# Designing an antibody Fv against a Methylosinus plasmid stabilization protein

The binder covers a mostly helical face of the plasmid stabilization protein from Methylosinus. Hydrophobic and charged side chains share this surface, which is bordered by a short N-terminal strand.

Target sequence: MARLVVTKLAEADLAGILAGVASEAGVGTAEKYCARFESFFDRLSVYPESYPTRPSLGSHIRVGVVFPYLVIYRHDAAEDMIGVLRILHGRRDITRDLLRA

Starting Fv: VH: EVQLQESGPSLVKPSQTLSLTCSVTGDPLRLFSRSWIRKFPGNKLEYMGYINFMGFVRYHPSLKSRISITRDTSKNQYYLQLNSVTTEDTATYYCARISSNYWGQGTSVTVSS VL: DIVLTQSPATLSVTPGDSVSLSCRASQSVDDDLHWYQQKSHESPRLLIKYAKPRLSGIPSRFSGSGSGTDFTLSINSVETEDFGMYFCQQADPLLFTFGGGTKLEIK

The predicted pose of the binder on its target:
Amino acid sequence: MARLVVTKLAEADLAGILAGVASEAGVGTAEKYCARFESFFDRLSVYPESYPTRPSLGSHIRVGVVFPYLVIYRHDAAEDMIGVLRILHGRRDITRDLLRA
Amino acid sequence: EVQLQESGPSLVKPSQTLSLTCSVTGDPLRLFSRSWIRKFPGNKLEYMGYINFMGFVRYHPSLKSRISITRDTSKNQYYLQLNSVTTEDTATYYCARISSNYWGQGTSVTVSS
Amino acid sequence: DIVLTQSPATLSVTPGDSVSLSCRASQSVDDDLHWYQQKSHESPRLLIKYAKPRLSGIPSRFSGSGSGTDFTLSINSVETEDFGMYFCQQADPLLFTFGGGTKLEIK
């Protein structure tokens, strides 16, 4: 399994998403999203290259999906590491500047 | 590196509350679900429940009236309380981040007069 | 809730034998079925995740197969260090369950 690391920006993204879901749709819905994101991270650790690269965003950048959210991540195959860079709503314009940490 | 370690009493009297602590190093609690599992003397494993990274809990239905899982993210610890124990609660107790295969070493708890 | 039924309860074998351990789910779990080994006085050790992939460091004599409701862990040419308990596990927040286990013991 690849070692998965969540950046501070991605942690803040996730916290904001879950707080928003809890406010708009209730804590039970937010809990279901927690489970979906964790399941996504666990499956990604076993299959780190299951999503295509997105070279316009940078070297080794890939975009996964936990609908309606996009999970922007990098897989370093040499180190067997995954960096989760951002978690953003799928309607948002995604640019290199949003990934700059 | 990630390490989990259980601590608490090895002997508890019937009808008392079993309280265990899982101390976690190298892995912040705010990111992943944390579980309690126990192994009975007959080698059966029971998934007792979890607390997720938002603080929500889920418990095995047979334990729901007696179990509480909590956490203190500032101490990087999470806890098990099991009320009204009987000899049937004698087991080895594990804390784990089960999906990523991080397990504590286990702590043996005997419930006896 | 999902019930996982493991069979046989006990397998007595000689080192060098090949064995298959069965896990049957009461309803489909797709590929969300995982295999653990537990030796005496040790913590459980994950062997296979999502029915088929072996974890890093797990010997190639272990292999997983199946999907849906019927799953198999195979050990090709059992070695002396392989004796112990084997559990299947289904991971769902509301349906966390272990199978009853299969004991692999020396004949």

All structures and outcomes here come from computation, with no experiment behind them. The prefixes H: and L: mark the binder's heavy and light chains, each numbered sequentially, and unprefixed residues belong to the target. Each variant is made from and compared with the parent sequence, the best design so far.

## The helix from Cys34 to Val46

What happens with phenylalanine in place of H:Ser33, methionine in place of H:Phe53, tyrosine in place of H:Ser99 and glutamate in place of L:Asp31? In that order, the originals hydrogen-bond to Glu38, cover Leu14, Leu18 and Cys34, touch Asp42, and pair with Arg43.

Result: The variant is predicted to weaken binding. The binder shifts, and H:Phe33 keeps only the backbone hydrogen bond to Glu38. H:Met53 leaves Leu14, H:Tyr99 meets Ala35 and Glu38, and salt bridges to Arg43 and Glu11 disappear. Added bulk around Glu38 may displace the loops.

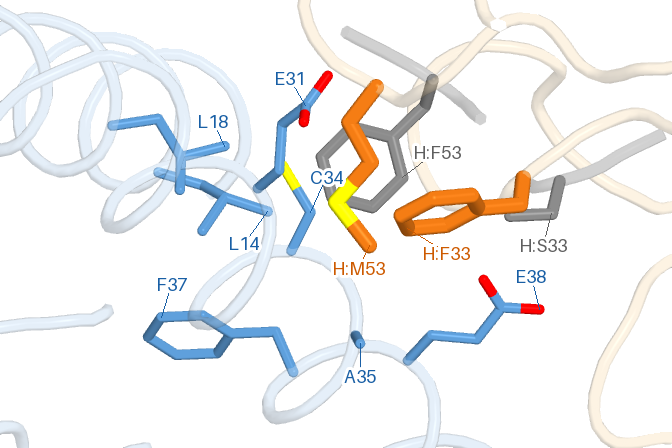
Methionine in place of H:Phe53 and phenylalanine in place of H:Ser33 near Cys34 and Glu38, with old side chains gray, new ones orange and target residues blue. Here and below, any dashes link polar atoms that lie close in one sampled model; the text follows the consensus of the predictions, so the two can differ.

L:Asp31 pairs with Arg43, L:Tyr50 lies across Asp42, Arg43 and Val46, and L:Pro53 touches Val46 and Tyr47. What follows from asparagine, glycine and arginine in their respective places?

Result: Binding is predicted to weaken greatly. Neither L:Asn31 nor L:Gly50 holds a contact, and L:Arg53 sits near Arg43. Lost packing, lost charge pairing and repulsion probably combine.

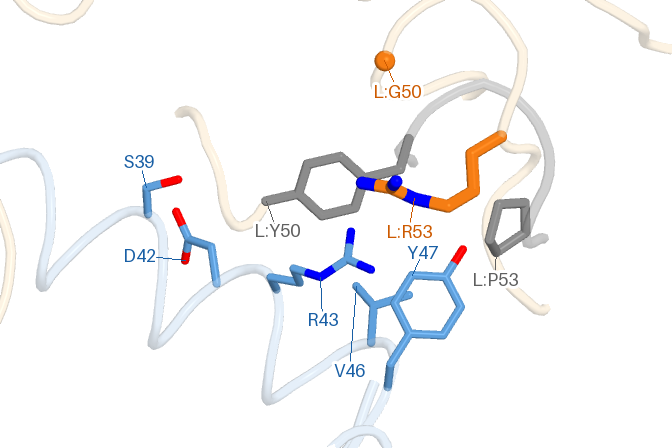
Glycine in place of L:Tyr50 and arginine in place of L:Pro53, near Arg43 and Val46.

How does the binder fare with glutamine in place of H:Phe32, alanine in place of H:Ser33, glycine in place of H:Phe53 and threonine in place of H:Ser100? H:Phe32 grazes Glu38, H:Ser33 hydrogen-bonds to it, H:Phe53 covers the Leu18 patch, and H:Ser100 brushes Met1 and Asp42.

Result: These mutations are predicted to weaken binding. H:Gln32 and H:Ala33 only skim Glu38, while H:Gly53 and H:Thr100 make no lasting contact. Removing the hydrogen bonds and hydrophobic cover is the likely cost.

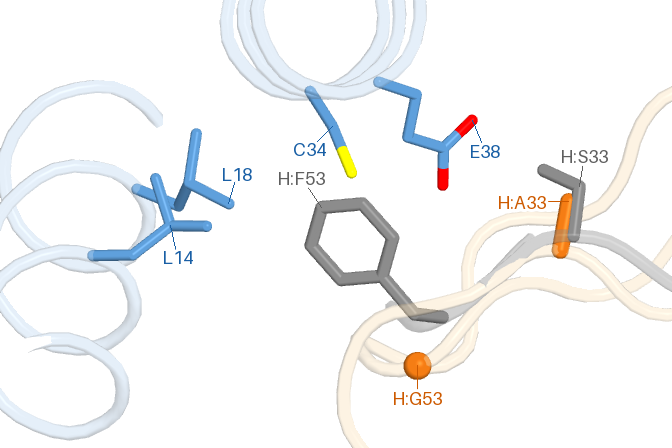
Glycine in place of H:Phe53 and alanine in place of H:Ser33, near Leu18 and Glu38.

## Around Glu31 and Asp42

What about asparagine in place of H:Phe32, which grazes Glu38, and arginine in place of H:Phe56, which rests on Val27 and Glu31?

Result: The pair is predicted to weaken binding. H:Asn32 remains marginal, and H:Arg56 touches Val27 without pairing with Glu31, suggesting that a nonpolar side chain suits this spot better.

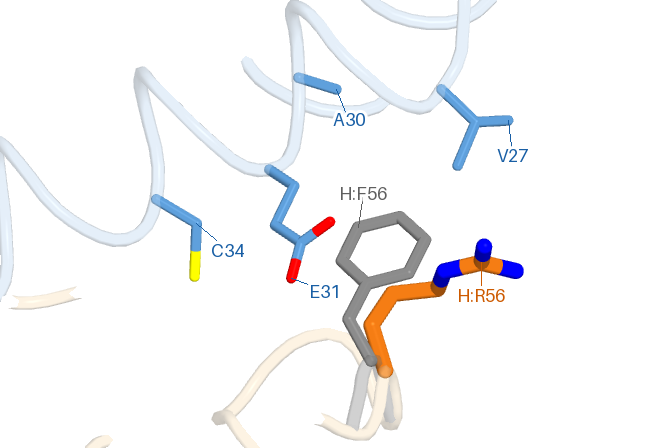
Arginine in place of H:Phe56, near Val27 and Glu31.

What if lysine stands in place of both of those phenylalanines, with asparagine in place of H:Arg58, the salt-bridge partner of Glu31?

Result: This is predicted to weaken binding sharply. H:Lys32 hardly reaches Glu38 and H:Lys56 still lies against Val27 and Glu31, but H:Asn58 loses contact. The lysines apparently cannot make up for the missing bridge.

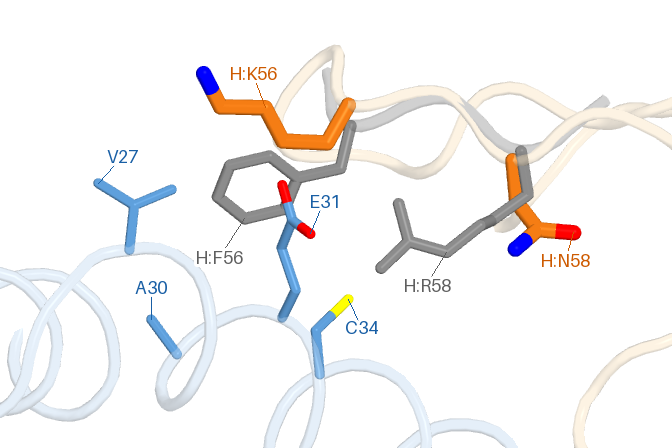
Lysine in place of H:Phe56 and asparagine in place of H:Arg58, near Val27 and Glu31.

H:Phe32 grazes Glu38, H:Asn52 brushes Glu31 and Cys34, and L:Tyr50 spans Asp42, Arg43 and Val46. What do valine, tyrosine and histidine do in their respective places?

Result: They are predicted to weaken binding greatly. H:Val32 loses contact, although H:Tyr52 meets Glu31, Cys34 and Ala35 and L:His50 hydrogen-bonds to Asp42. H:Ser33 loses its backbone bond to Glu38, so the new contacts may come at the expense of loop placement.

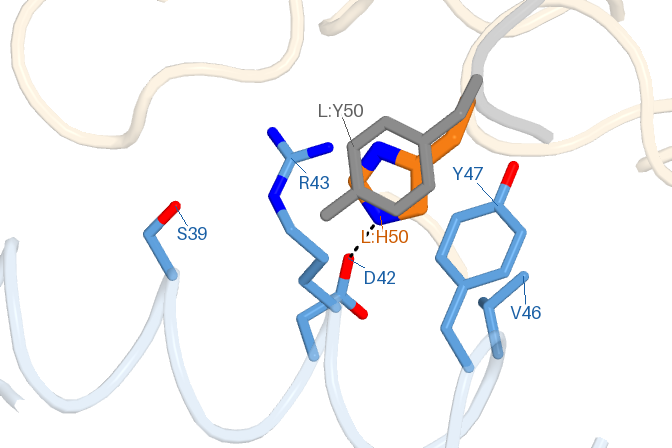
Histidine in place of L:Tyr50, near Asp42, Arg43 and Val46.

## The N-terminal strand and the Leu18 patch

What is the effect of asparagine in place of H:Leu29, tyrosine in place of H:Phe53 and valine in place of H:Asn101? Only H:Phe53 has regular contacts, with Leu14, Leu18 and Cys34.

Result: The combination is predicted to strengthen binding and becomes the parent sequence. H:Asn29 hydrogen-bonds to the Leu4 backbone, H:Tyr53 preserves the ring's contacts, and H:Val101 stays clear. Nearby, H:Phe32 gains Phe41. An amide suits exposed strand backbone, which plausibly helps, though no mutation is tested alone.

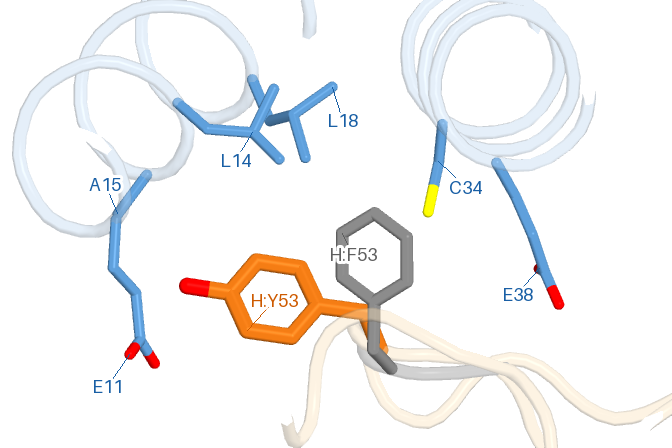
Tyrosine in place of H:Phe53, near Leu14, Leu18 and Cys34.

What comes of isoleucine in place of H:Asn29, now bonded to Leu4, and asparagine in place of H:Arg58, paired with Glu31?

Result: Binding is predicted to weaken. H:Ile29 leaves the strand and H:Asn58 scarcely reaches Glu31. Either lost polar link could be responsible.

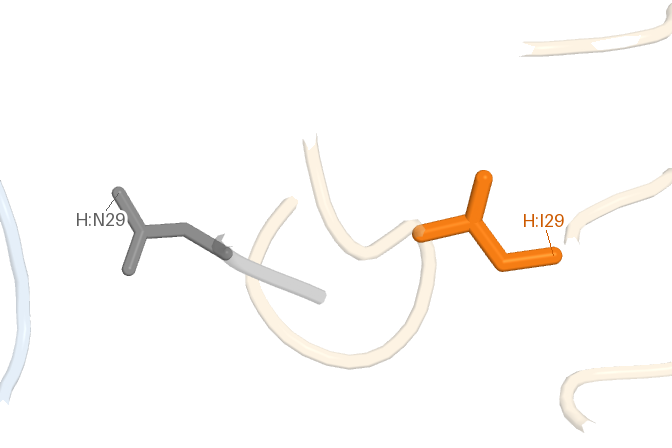
Isoleucine in place of H:Asn29, with the old binder laid onto the new pose.

How does a variant fare with isoleucine in place of H:Leu31, serine in place of H:Tyr53, alanine in place of H:Val101 and histidine in place of L:Tyr50? H:Leu31 touches Val6, H:Tyr53 covers the Leu18 patch, H:Val101 is free, and L:Tyr50 now hydrogen-bonds to Asp42.

Result: It is predicted to weaken binding. H:Ile31 adds Leu14 and Phe41 and H:Ala101 remains free, but H:Ser53 only skims its patch and L:His50 loses Asp42. Giving up both tyrosines probably outweighs the gain.

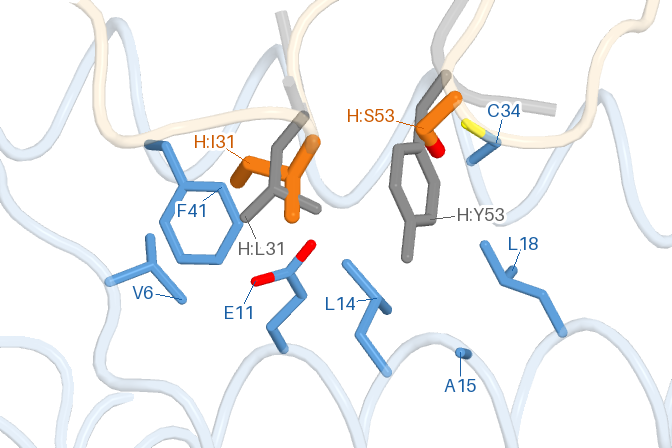
Isoleucine in place of H:Leu31 and serine in place of H:Tyr53, near Val6, Leu14 and Leu18.

H:Arg30 pairs with Glu11, H:Leu31 touches Val6, and H:Phe32 lies against Leu4, Glu38 and Phe41. What happens with methionine in place of the first and aspartate in place of the other two?

Result: The change is predicted to weaken binding severely, and the binder cannot be placed reliably. Chemistry alone suggests that carboxylates are poorly tolerated on a hydrophobic patch flanked by glutamates.

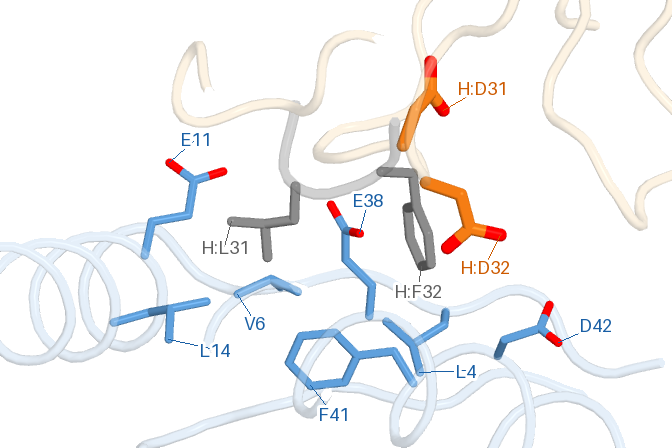
Aspartate in place of both H:Leu31 and H:Phe32, with Val6, Glu38 and Phe41.

## Along the helix from Glu31 to Arg43

What follows from lysine in place of H:Asn52, histidine in place of L:Asp31, leucine in place of L:Tyr50 and methionine in place of L:Leu55? The originals respectively touch Cys34, pair with Arg43, hydrogen-bond to Asp42 and rest on Met1.

Result: Together they are predicted to weaken binding. H:Lys52 pairs with Glu38 and L:Met55 keeps Met1. L:His31 releases Arg43, which L:Asp32 takes up, while L:Leu50 loses Asp42 and H:Met54 loses Ala30 and Cys34. The new salt bridges seem insufficient compensation.

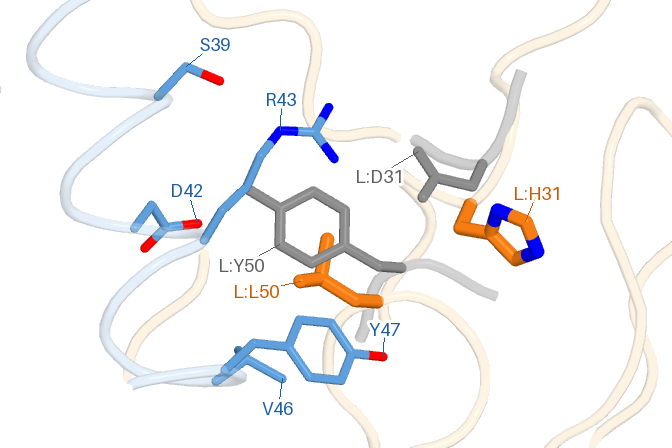
Leucine in place of L:Tyr50 and histidine in place of L:Asp31, near Asp42 and Arg43.

What about threonine in place of both H:Gly26 and H:Arg58, and asparagine in place of both H:Ser99 and L:Tyr50? The glycine is off the interface, the arginine pairs with Glu31, the serine brushes Asp42, and the tyrosine spans Asp42, Arg43 and Val46.

Result: Binding is predicted to weaken greatly, and no dependable arrangement of the complex emerges. Removing an anchor from each chain may explain this, as might lost flexibility at the glycine.

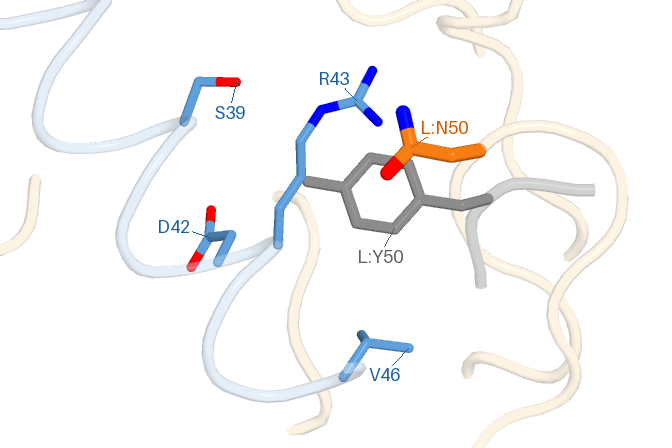
Asparagine in place of L:Tyr50, with Asp42, Arg43 and Val46.

H:Asn52, H:Tyr53 and H:Met54 all touch Cys34, and the latter two also cover Leu18. What do tyrosine, aspartate and arginine do in their respective places?

Result: This variant is predicted to weaken binding markedly. H:Tyr52 hydrogen-bonds to Glu38 and the helix backbone, but H:Asp53 disengages and H:Arg54 moves to Ala15. The binder shifts, losing the Glu11 salt bridge and the Asp42 hydrogen bond. Charged side chains likely suit this nonpolar patch poorly.

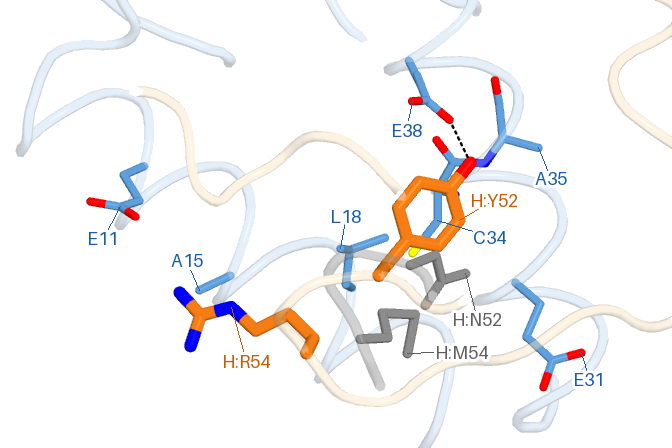
Tyrosine in place of H:Asn52 and arginine in place of H:Met54, near Ala15, Cys34 and Glu38.

## The margins at Val6 and Val27

What happens with valine in place of H:Leu31, arginine in place of H:Ile98, alanine in place of L:Pro53 and methionine in place of L:Leu55? H:Leu31 touches Val6, H:Ile98 is free, L:Pro53 meets Val46 and Tyr47, and L:Leu55 rests on Met1.

Result: Binding is predicted to strengthen, and all these mutations enter the parent sequence. H:Val31 contacts Val6, Leu14 and Phe41, H:Arg98 just reaches Glu38, L:Ala53 makes lighter contact, and L:Met55 keeps Met1. Broader hydrophobic packing and a positive charge near Glu38 may both contribute.

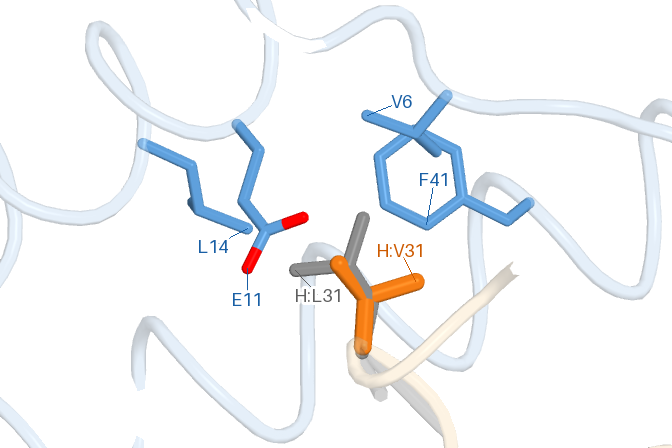
Valine in place of H:Leu31, near Val6, Leu14 and Phe41.

What comes of isoleucine in place of H:Phe56, which lies on Val27 and Glu31, and glutamate in place of L:Pro93, which touches Ala35?

Result: The pair is predicted to strengthen binding and is carried forward. H:Ile56 keeps both partners, while L:Glu93 has none. L:Asp32 gains a bridge to Arg43 and H:Val31 reaches Glu11, but some packing on Leu14 and Cys34 is lost. The contacts do not clearly explain the improvement.

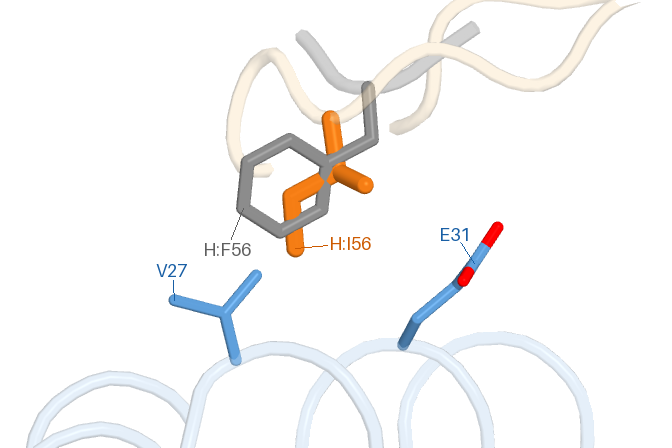
Isoleucine in place of H:Phe56, near Val27 and Glu31.

How does the binder respond to tyrosine in place of H:Asn29, valine in place of both H:Arg58 and L:Asp31, and lysine in place of L:Asp32? The asparagine bonds to the backbone of Leu4 and Val6, the arginine pairs with Glu31, and both aspartates pair with Arg43.

Result: These mutations are predicted to weaken binding. H:Tyr29 hydrogen-bonds to Arg3 and the Leu4 backbone but loses Val6. H:Val58 rests on Glu31, L:Val31 grazes Arg43, and L:Lys32 disengages. The missing salt bridges are the probable cost.

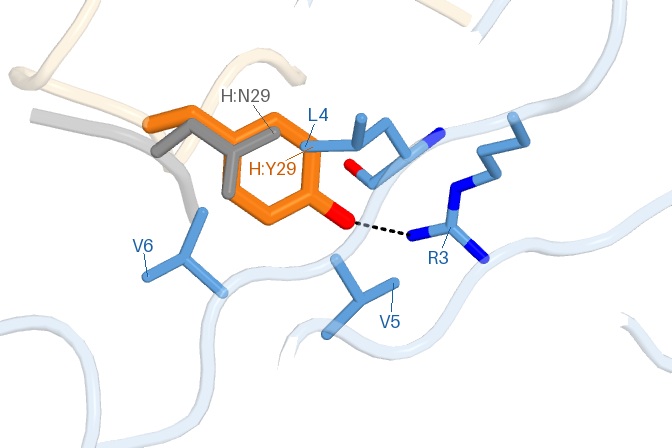
Tyrosine in place of H:Asn29, beside Arg3, Leu4, Val5 and Val6.

## The whole interface

The best design is the variant that introduces H:Ile56 and L:Glu93. It inherits H:Asn29, H:Val31, H:Tyr53, H:Arg98, H:Val101, L:Ala53 and L:Met55, and is predicted to bind far more strongly than the starting Fv.

Final sequence: VH: EVQLQESGPSLVKPSQTLSLTCSVTGDPNRVFSRSWIRKFPGNKLEYMGYINYMGIVRYHPSLKSRISITRDTSKNQYYLQLNSVTTEDTATYYCARRSSVYWGQGTSVTVSS VL: DIVLTQSPATLSVTPGDSVSLSCRASQSVDDDLHWYQQKSHESPRLLIKYAKARMSGIPSRFSGSGSGTDFTLSINSVETEDFGMYFCQQADELLFTFGGGTKLEIK

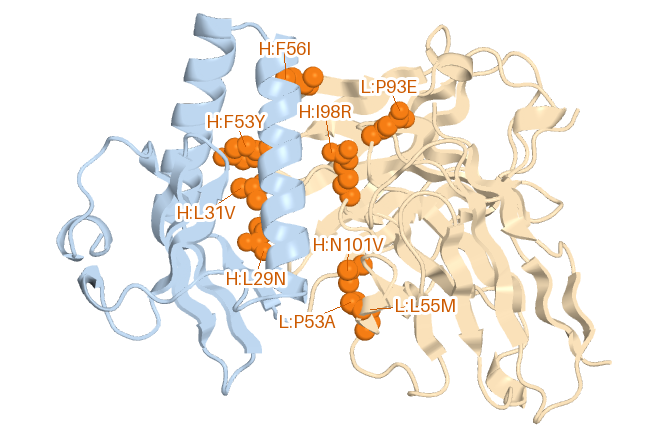
The final complex, with the target pale blue, the binder pale orange and side chains that differ from the start as orange spheres.

The predictions favor hydrophobic cover combined with specific polar partners, although every inference rests on mutations made in groups. The cover comes from compact H:Val31 against Val6, Leu14 and Phe41, aromatic H:Phe32 on Phe41, aromatic H:Tyr53 and nonpolar H:Met54 over Leu18, and nonpolar H:Ile56 on Val27.

The favored polar partners are the H:Asn29 amide for the strand backbone, the small H:Ser33 hydroxyl for Glu38, and L:Tyr50, which bonds to Asp42 while covering Arg43 and Val46. In the final model, H:Arg58 pairs with Glu31, H:Arg98 with Glu38, L:Lys49 with Asp42, and both L:Asp31 and L:Asp32 with Arg43.

The predictions disfavor charges on the hydrophobic patches, positive residues beside Arg43, bulky replacements for H:Ser33 or H:Asn52, small residues in place of H:Tyr53, and the loss of H:Arg58 or L:Tyr50.